User: The target is a bacterial dienelactone hydrolase domain-containing protein.

Target sequence: MAGKKSPGVRSSSVRFGSGITAFRALPKAKASRPAVILLHERYGIVRHTKDLTLKLAQAGYVGLAPDLFSRFTGDKKALQKGDVRVEPKDDEVIQDLGEAIDYLRKLEAVDSSRIAVVGICQTGRHSLLLTAHRKDLSSCIVYFGAVGGKEWATDEFRPEPIESLISKLSCPLLGVFGEADHIISVDDVLRFRACLEKEKKSYHVRIYRDAPHGWLNDTMPGRYRKEQAIDAWKLLLSFLKKTFGNGWDRSRILWTFESDFSPEYDFKKNVRRE

Starting binder: MSETLRGRAIELYVRYVRAYRRGDAAEAERAYRELRRALARVERESTVDLTVRFRDPATGRLLVARSRGR

The predicted pose of the binder on its target:
């Protein structure tokens, strides 16, 4: 099921740096291509992660999904089921993603000047973290992550509040969120947008109606929202095309805010089911 | 400075939709009028490149304001 389902797309498990494992998907194209680092959700690398990475390769990008839980030595199956939660430390994530970028830059298939990062849920913070600490990423993408209340404070795992990360953001940001997200509220998204504007950072923010937390993940039918997920993927690909090419004017500050809300949303529909 | 006025359109939209959803007709009407004025100001007065696109829950139509800043 996972792996090589698409014509001409090749995938493999790889290892690099200090022992970081990753799922890699190479596009059909022979020429060097932009690369997209796809950060997994709280479950680590699971089928959904591999499917999204393959979709990036189907779109003509080199996809790499590093395992940000490579240091975790406990029960990986419990982690993948969501019975255990792992909190990576910011400094370890910066180091591991630096090694992932080094790996990508050595591949002949990769155009080393065009690398983007996509964070999802828990790892939404880490896409922002990477692009705050480095200046060599083309864009930062966040799917329903990074902006909840805890991100504005600090702790031992997250010593920098999100306001500080936003002040250092080095590239355009795409933020994609759900109206019905019980973890990341619309007010959280508005606070995030206001901070991006205060810090003069270019963004595209989209809020989808009827979308709970995790609406992109088709392995969770109670949360999955097919129409929104398809549209958000098209939005991602459009954003990547612009920011990897000349379609995004980096000499100007660009702000795009899009939202549609359901007039009647039943929050009881926000259930996790297998 | 003018950018803080543009942020108001987004916040007014959220106010409008929330009032509409809960059936508070007086607040929804007030928020909608303020939103329309704010969107018109975005188009006239913005100093940044800005696009906002909002779905109106009452009509299903898109409320759009765009500007190309200086």
């Amino acid at each position: 099921m996972a792996g090589k389902k698409s014509p001409g797309v090749r995938s493999s498990s790889v290892r690099f740096g200090s022992g970081i494992t990753a799922f890699r998907a190479l596009p059909k194209a022979k020429a060097s291509r932009p690369a997209v680092i796809l950060l997994h959700e709280r479950y680590g690398i699971v089928r959904h992660t591999k499917d999204l990475t393959l979709k990036l390769a189907q779109a003509g990008y080199v996809g790499l999904a590093p395992d940000l839980f490579s240091r975790f030595t406990g029960d990986k199956k419990a982690l993948q089921k969501g019975d255990v939660r792992v909190e990576p430390k910011d400094d370890e994530v910066i180091q591991d993603l630096g090694e992932a970028i080094d790996y990508l830059r050595k591949l002949e298939a990769v155009d080393s000047s065009r690398i983007a990062v996509v964070g999802i849920c828990q790892t939404g913070r880490h896409s922002l973290l990477l692009t705050a600490h480095r200046k060599d990423l083309s864009s930062c993408i966040v799917y329903f992550g990074a902006v909840g209340g805890k991100e504005w404070a600090t702790d031992e795992f997250r010593p920098e509040p999100i306001e500080s990360l936003i002040s250092k953001l080095s590239c355009p940001l795409l933020g994609v969120f759900g109206e019905a997200d019980h973890i990341i509220s619309v007010d959280d998204v508005l606070r995030f947008r206001a901070c991006l504007e205060k810090e003069k950072k270019s963004y595209h923010v989209r809020i989808y109606r009827d979308a709970p937390h995790g609406w992109l993940n088709d392995t969770m039918p109670g949360r999955y929202r097919k129409e929104q997920a398809i549209d958000a993927w098209k939005l991602l690909l459009s954003f990547l095309k612009k920011t990897f090419g000349n379609g995004w004017d980096r000499s100007r500050i660009l702000w795009t805010f899009e939202s549609d809300f359901s007039p009647e949303y039943d929050f009881k529909k926000n259930v996790r089911r297998e | 400075m003018s950018e803080t006025l543009r942020g108001r359109a987004i916040e007014l939209y959220v106010r409008y939709v929330r009032a509409y959803r809960r059936g508070d007709a007086a607040e929804a009407e007030r928020a909608y009028r303020e939103l329309r004025r704010a969107l018109a100001r975005v188009e006239r007065e913005s100093t940044v490149d800005l696009t906002v696109r909002f779905r109106d829950p009452a009509t299903g139509r898109l409320l759009v304001a765009r500007s190309r800043g200086r």

Reply: All structures and binding changes here are computed predictions, not measurements.

User: What does R53P/P57M do to the binder?

Reply: It ranks far worse than the start, with no reliable pose. Binder R53, in the first strand, makes backbone hydrogen bonds to target F257 and S259 and a salt bridge to E258, while loop residue P57 only grazes target P263. Proline lacks both the charge and a backbone NH, so it probably disrupts the strand pairing, though P57M may contribute.

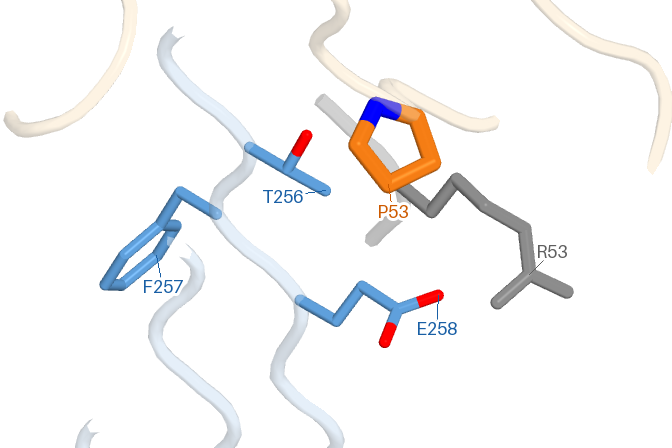
R53P near target T256, F257 and E258, with the old side chain gray, the new one orange and target residues blue. Only one of the repeated predictions is pictured each time, with dashes for its possible hydrogen bonds; some don't hold up in repeat predictions, and the text doesn't count them.

User: What about G7S/R55S?

Reply: The prediction is essentially unchanged, so the start remains the working design. In the binder's first helix, S7 adds a hydrogen bond to target R193. On the strand, S55 still touches target D260 but loses arginine's salt bridge to it and the backbone bond to S259. It also removes a positive charge near target R209, so gains and losses may cancel.

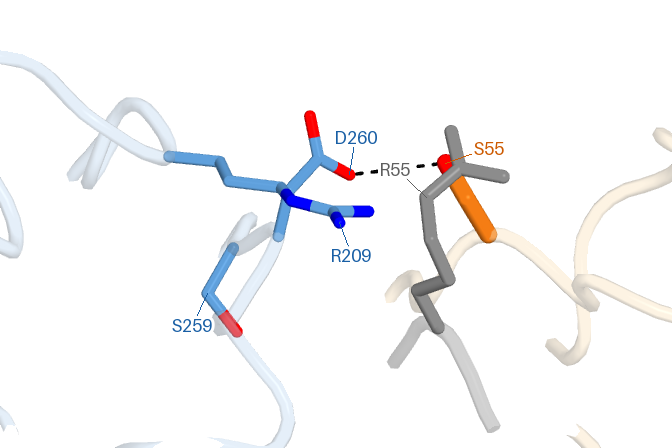
R55S with target R209, S259 and D260.

User: And R21E/R68I?

Reply: That pair comes out behind in the prediction. Binder R21, in the first helix, rests against target P263 and Y265 and hydrogen bonds to the Y265 backbone, whereas glutamate only skims that loop. Binder position 68 hardly reaches target R252 either way, making R21E the likelier cause.

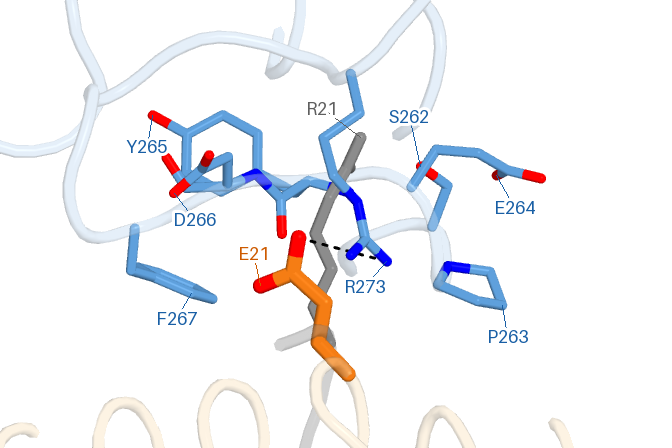
R21E beside target residues S262 through F267 and R273.

User: How does R44K/V52L fare?

Reply: It ranks far better and becomes the working design. The mutated residues' contacts don't explain why: position 44, in the binder's second helix, has no lasting target contact, and strand position 52 only brushes target F257 before and after. Elsewhere, binder I10 gains packing on target L190, and binder R6 now lies near the like charge of target R193.

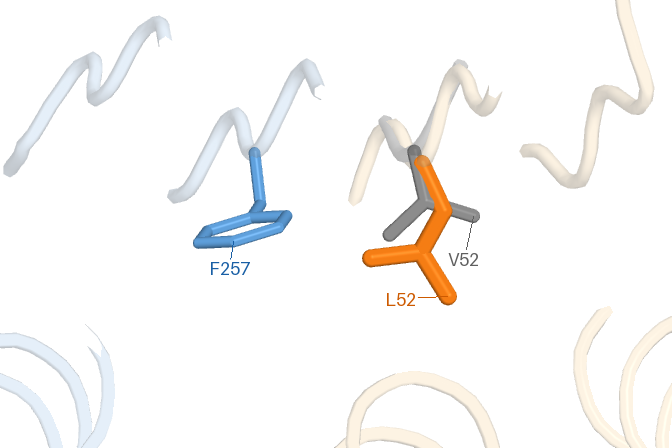
V52L next to target F257.

User: What happens with R6S/G7S?

Reply: This is a predicted gain, and both mutations are kept. Binder R6 lies against target W255 and forms a salt bridge with E197, but also sits close to R193. S6 instead hydrogen bonds to target R193 and E197, and S7 bonds to R193 too. Small, neutral hydroxyls plausibly suit a patch carrying both charges.

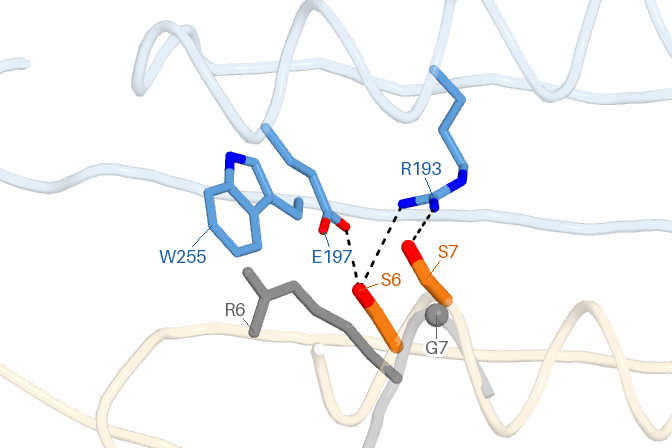
R6S and G7S with target R193, E197 and W255.

User: What about L50Y/R55P?

Reply: The predicted loss is large. On the binder strand, Y50 keeps leucine's contact with target W255 and adds a hydrogen bond to E197. P55 loses the backbone bond to target S259, and the binder's first helix sheds contacts with target S259, F261 and D187. S55 lost the same backbone bond without a net penalty, so proline's rigidity or tyrosine's bulk may matter more.

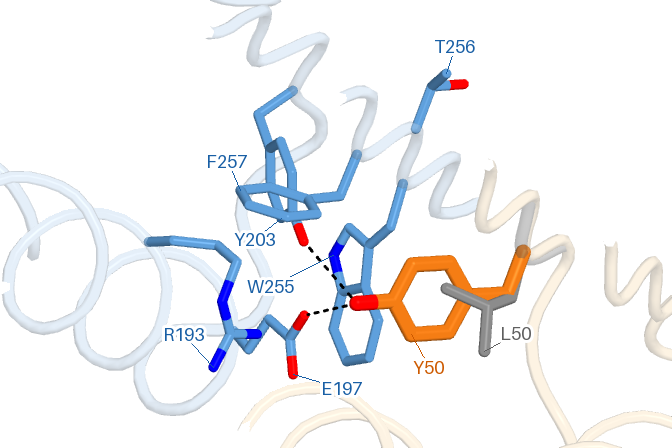
L50Y among target R193, E197, Y203, W255, T256 and F257.

User: And R21M/L52F?

Reply: It ranks worse. In the working design, binder R21 forms a salt bridge with target E179, hydrogen bonds to the S262 backbone and touches P263. Methionine lies along target F261, S262 and P263 but makes neither polar bond. Binder F52 gains packing on target F257, which may not be enough to compensate.

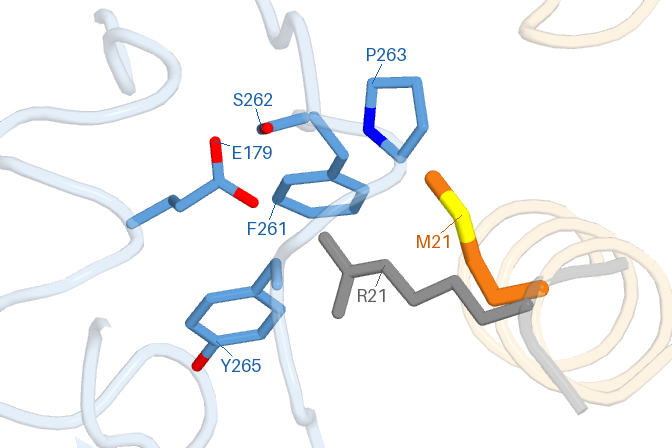
R21M with target E179, F261, S262, P263 and Y265.

User: What does L52F/F54E do?

Reply: It falls far behind, and the prediction finds no dependable pose. Binder F54 normally sits against target F257, so glutamate puts a charge where two aromatic rings met. L52F still allowed a pose in the previous round, which points toward F54E without isolating it.

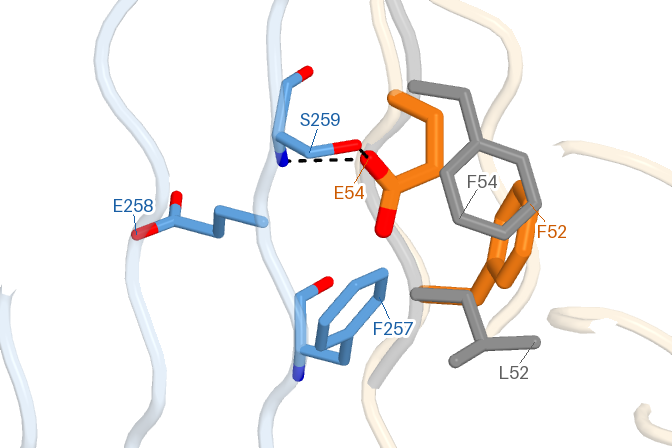
F54E and L52F near target F257, E258 and S259.

User: How about I10V/L50M?

Reply: It ranks about level, and the working design stays. In the binder helix, V10 touches target L190, R193 and F257 just as isoleucine does, and on the strand M50 takes over leucine's contact with target W255. Both sites seem to tolerate these modest hydrophobic swaps.

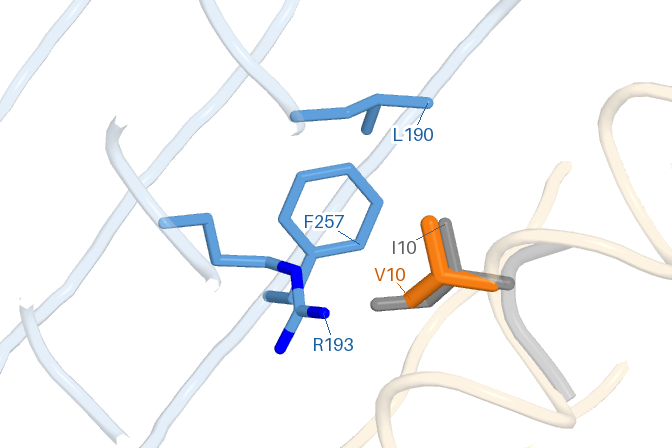
I10V with target L190, R193 and F257.

User: And L50I/R66V?

Reply: This design is predicted to bind more tightly, and both mutations carry forward. Binder I50 still rests on target W255, and position 66, in the second strand, makes no persistent target contact. Both new residues are beta-branched, which may steady the strands. Nearby, binder T4 gains contacts with target E197 and W255, and binder S7 bonds to E197, while binder S6 lets go of target R193.

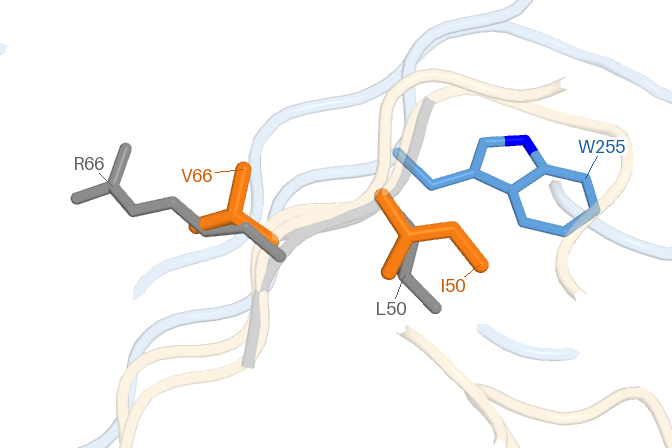
L50I and R66V, with target W255.

User: What about R18P/L52P?

Reply: The pair is computed to be highly unfavorable, and the pose moves. Binder R18 gives up its salt bridge to target D187, leaving a proline that scarcely reaches F267. Binder position 52 stays marginal to target F257. That bridge also vanished in the neutral G7S/R55S round, so distortion from prolines in a helix and a strand is the likelier explanation.

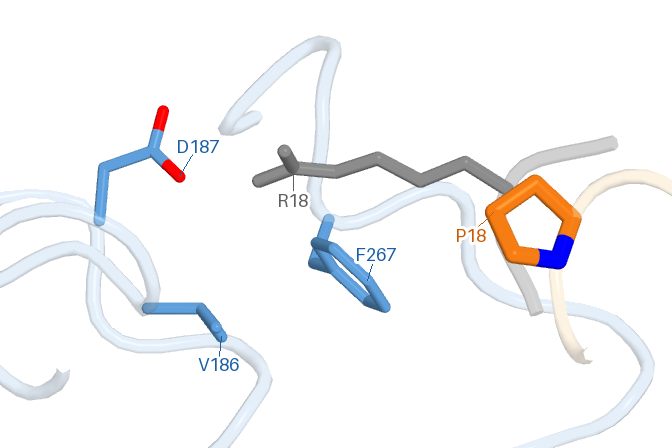
R18P near target V186, D187 and F267.

User: How does S6G/I10M do?

Reply: It ranks far worse. Binder G6 loses serine's hydrogen bond to target E197, and M10 keeps target R193 and F257 but drops L190. Binder V48 and D49 also lose their contacts with target I253. Glycine may loosen the helix, and methionine may fit less snugly than a branched side chain, but the two effects can't be separated.

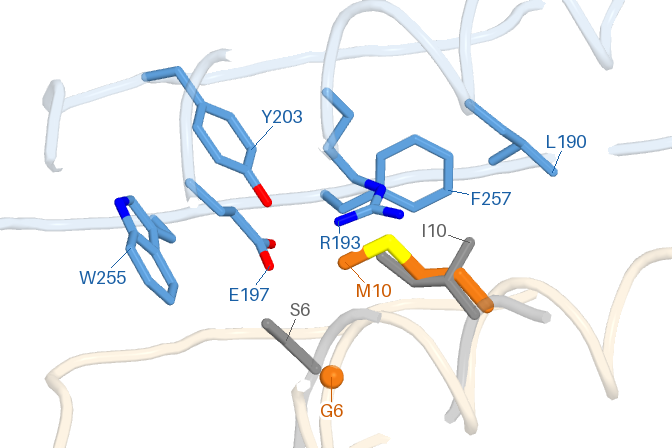
I10M and S6G with target L190, R193, E197, Y203, W255 and F257.

User: And R21L/R68Q?

Reply: A large predicted loss follows. Binder L21 touches target P263 but cannot make arginine's bonds to E179 and S262. Binder V14 and Y20 also come away from target F261 and P263, respectively. Binder loop position 68 remains peripheral to target R252, so suspicion falls on R21L.

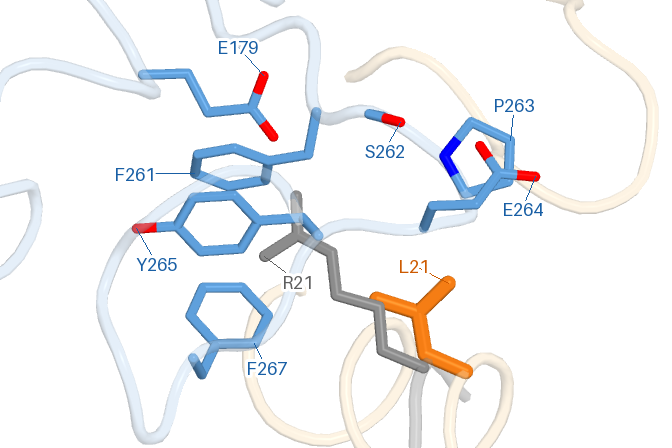
R21L beside target E179, F261 through Y265, and F267.

User: What happens with Y20F/R21L?

Reply: It comes out far behind in the prediction. Binder F20, lacking tyrosine's hydroxyl, no longer stays against target P263. Binder L21 reaches target P263 and F267 but again lacks the polar bonds. Every replacement of R21 ranks lower, which suggests that its long, positive side chain suits this site, although each comes with a second mutation.

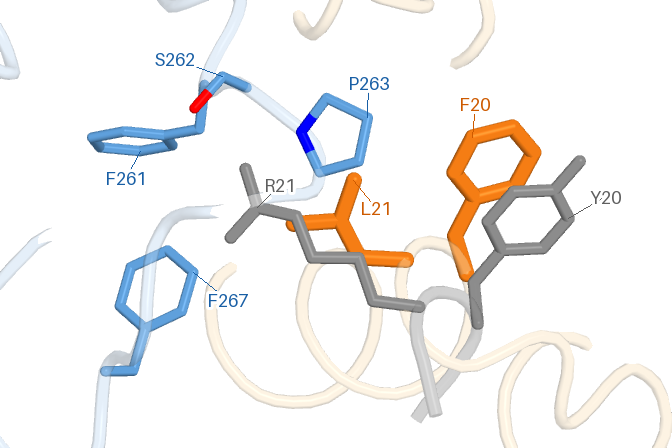
R21L and Y20F with target F261, S262, P263 and F267, the old binder overlaid on the new pose.

User: What about I10E/R53F?

Reply: It is predicted to bind much more weakly. Binder E10 gains a salt bridge to target R193 but loses F257 and places a charge beside the nonpolar L190. Binder F53 preserves the backbone bonds to target F257 and S259 and still touches E258, but without the salt bridge. Either mutation could be responsible.

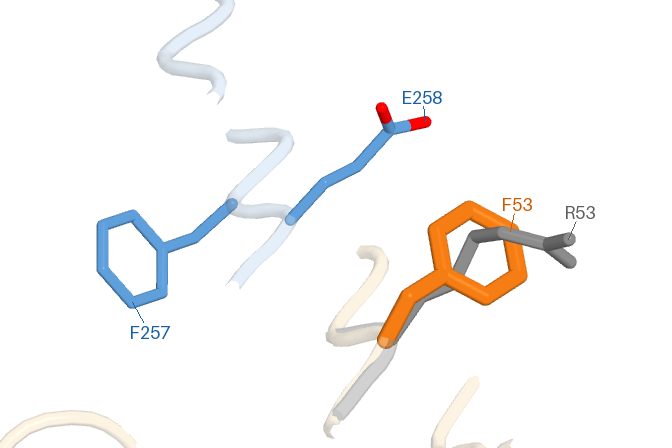
R53F with target F257 and E258.

User: Which design ranks best overall?

Reply: The one carrying R6S/G7S/R44K/L50I/V52L/R66V, which ranks far better than the start and has a confidently predicted interface.

Its sequence is: MSETLSSRAIELYVRYVRAYRRGDAAEAERAYRELRRALARVEKESTVDITLRFRDPATGRLLVAVSRGR

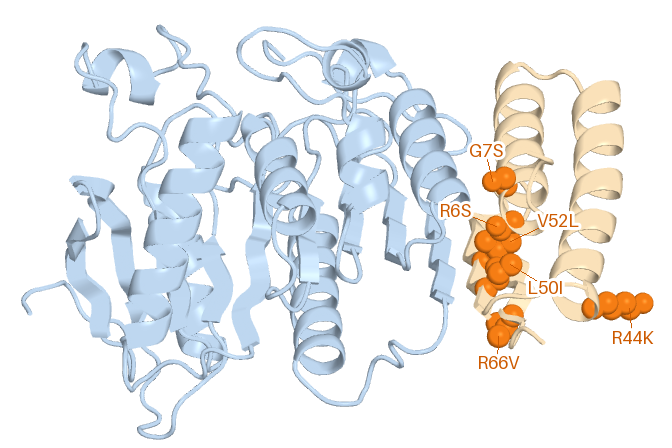
The final complex, with the target pale blue, the binder pale orange and side chains that differ from the start as orange spheres.

User: What does this target want from a binder?

Reply: The predictions favor a strand that pairs with target I253 through S259, using the backbone of binder D49, T51, R53 and R55. Along it, binder D49 and R53 complement the charges of target R252 and E258, an aliphatic residue at 50 covers target W255, and F54 meets target F257. The side chain at binder position 55 appears less critical.

On the neighboring binder helix, they favor serines at 6 and 7 facing target R193 and E197, and a branched hydrophobic residue at 10 against target L190 and F257. Binder Y13, V14 and V17 cover target F261, though none is varied here. Binder Y20 rests on target P263, and R21 reaches target E179 and the S262 backbone.

Since the mutations come in pairs, these preferences are inferences. The predictions argue against prolines within the pairing strand or helix, acidic residues at binder positions 10 and 54, and giving up R21, even when the replacement adds contacts of its own.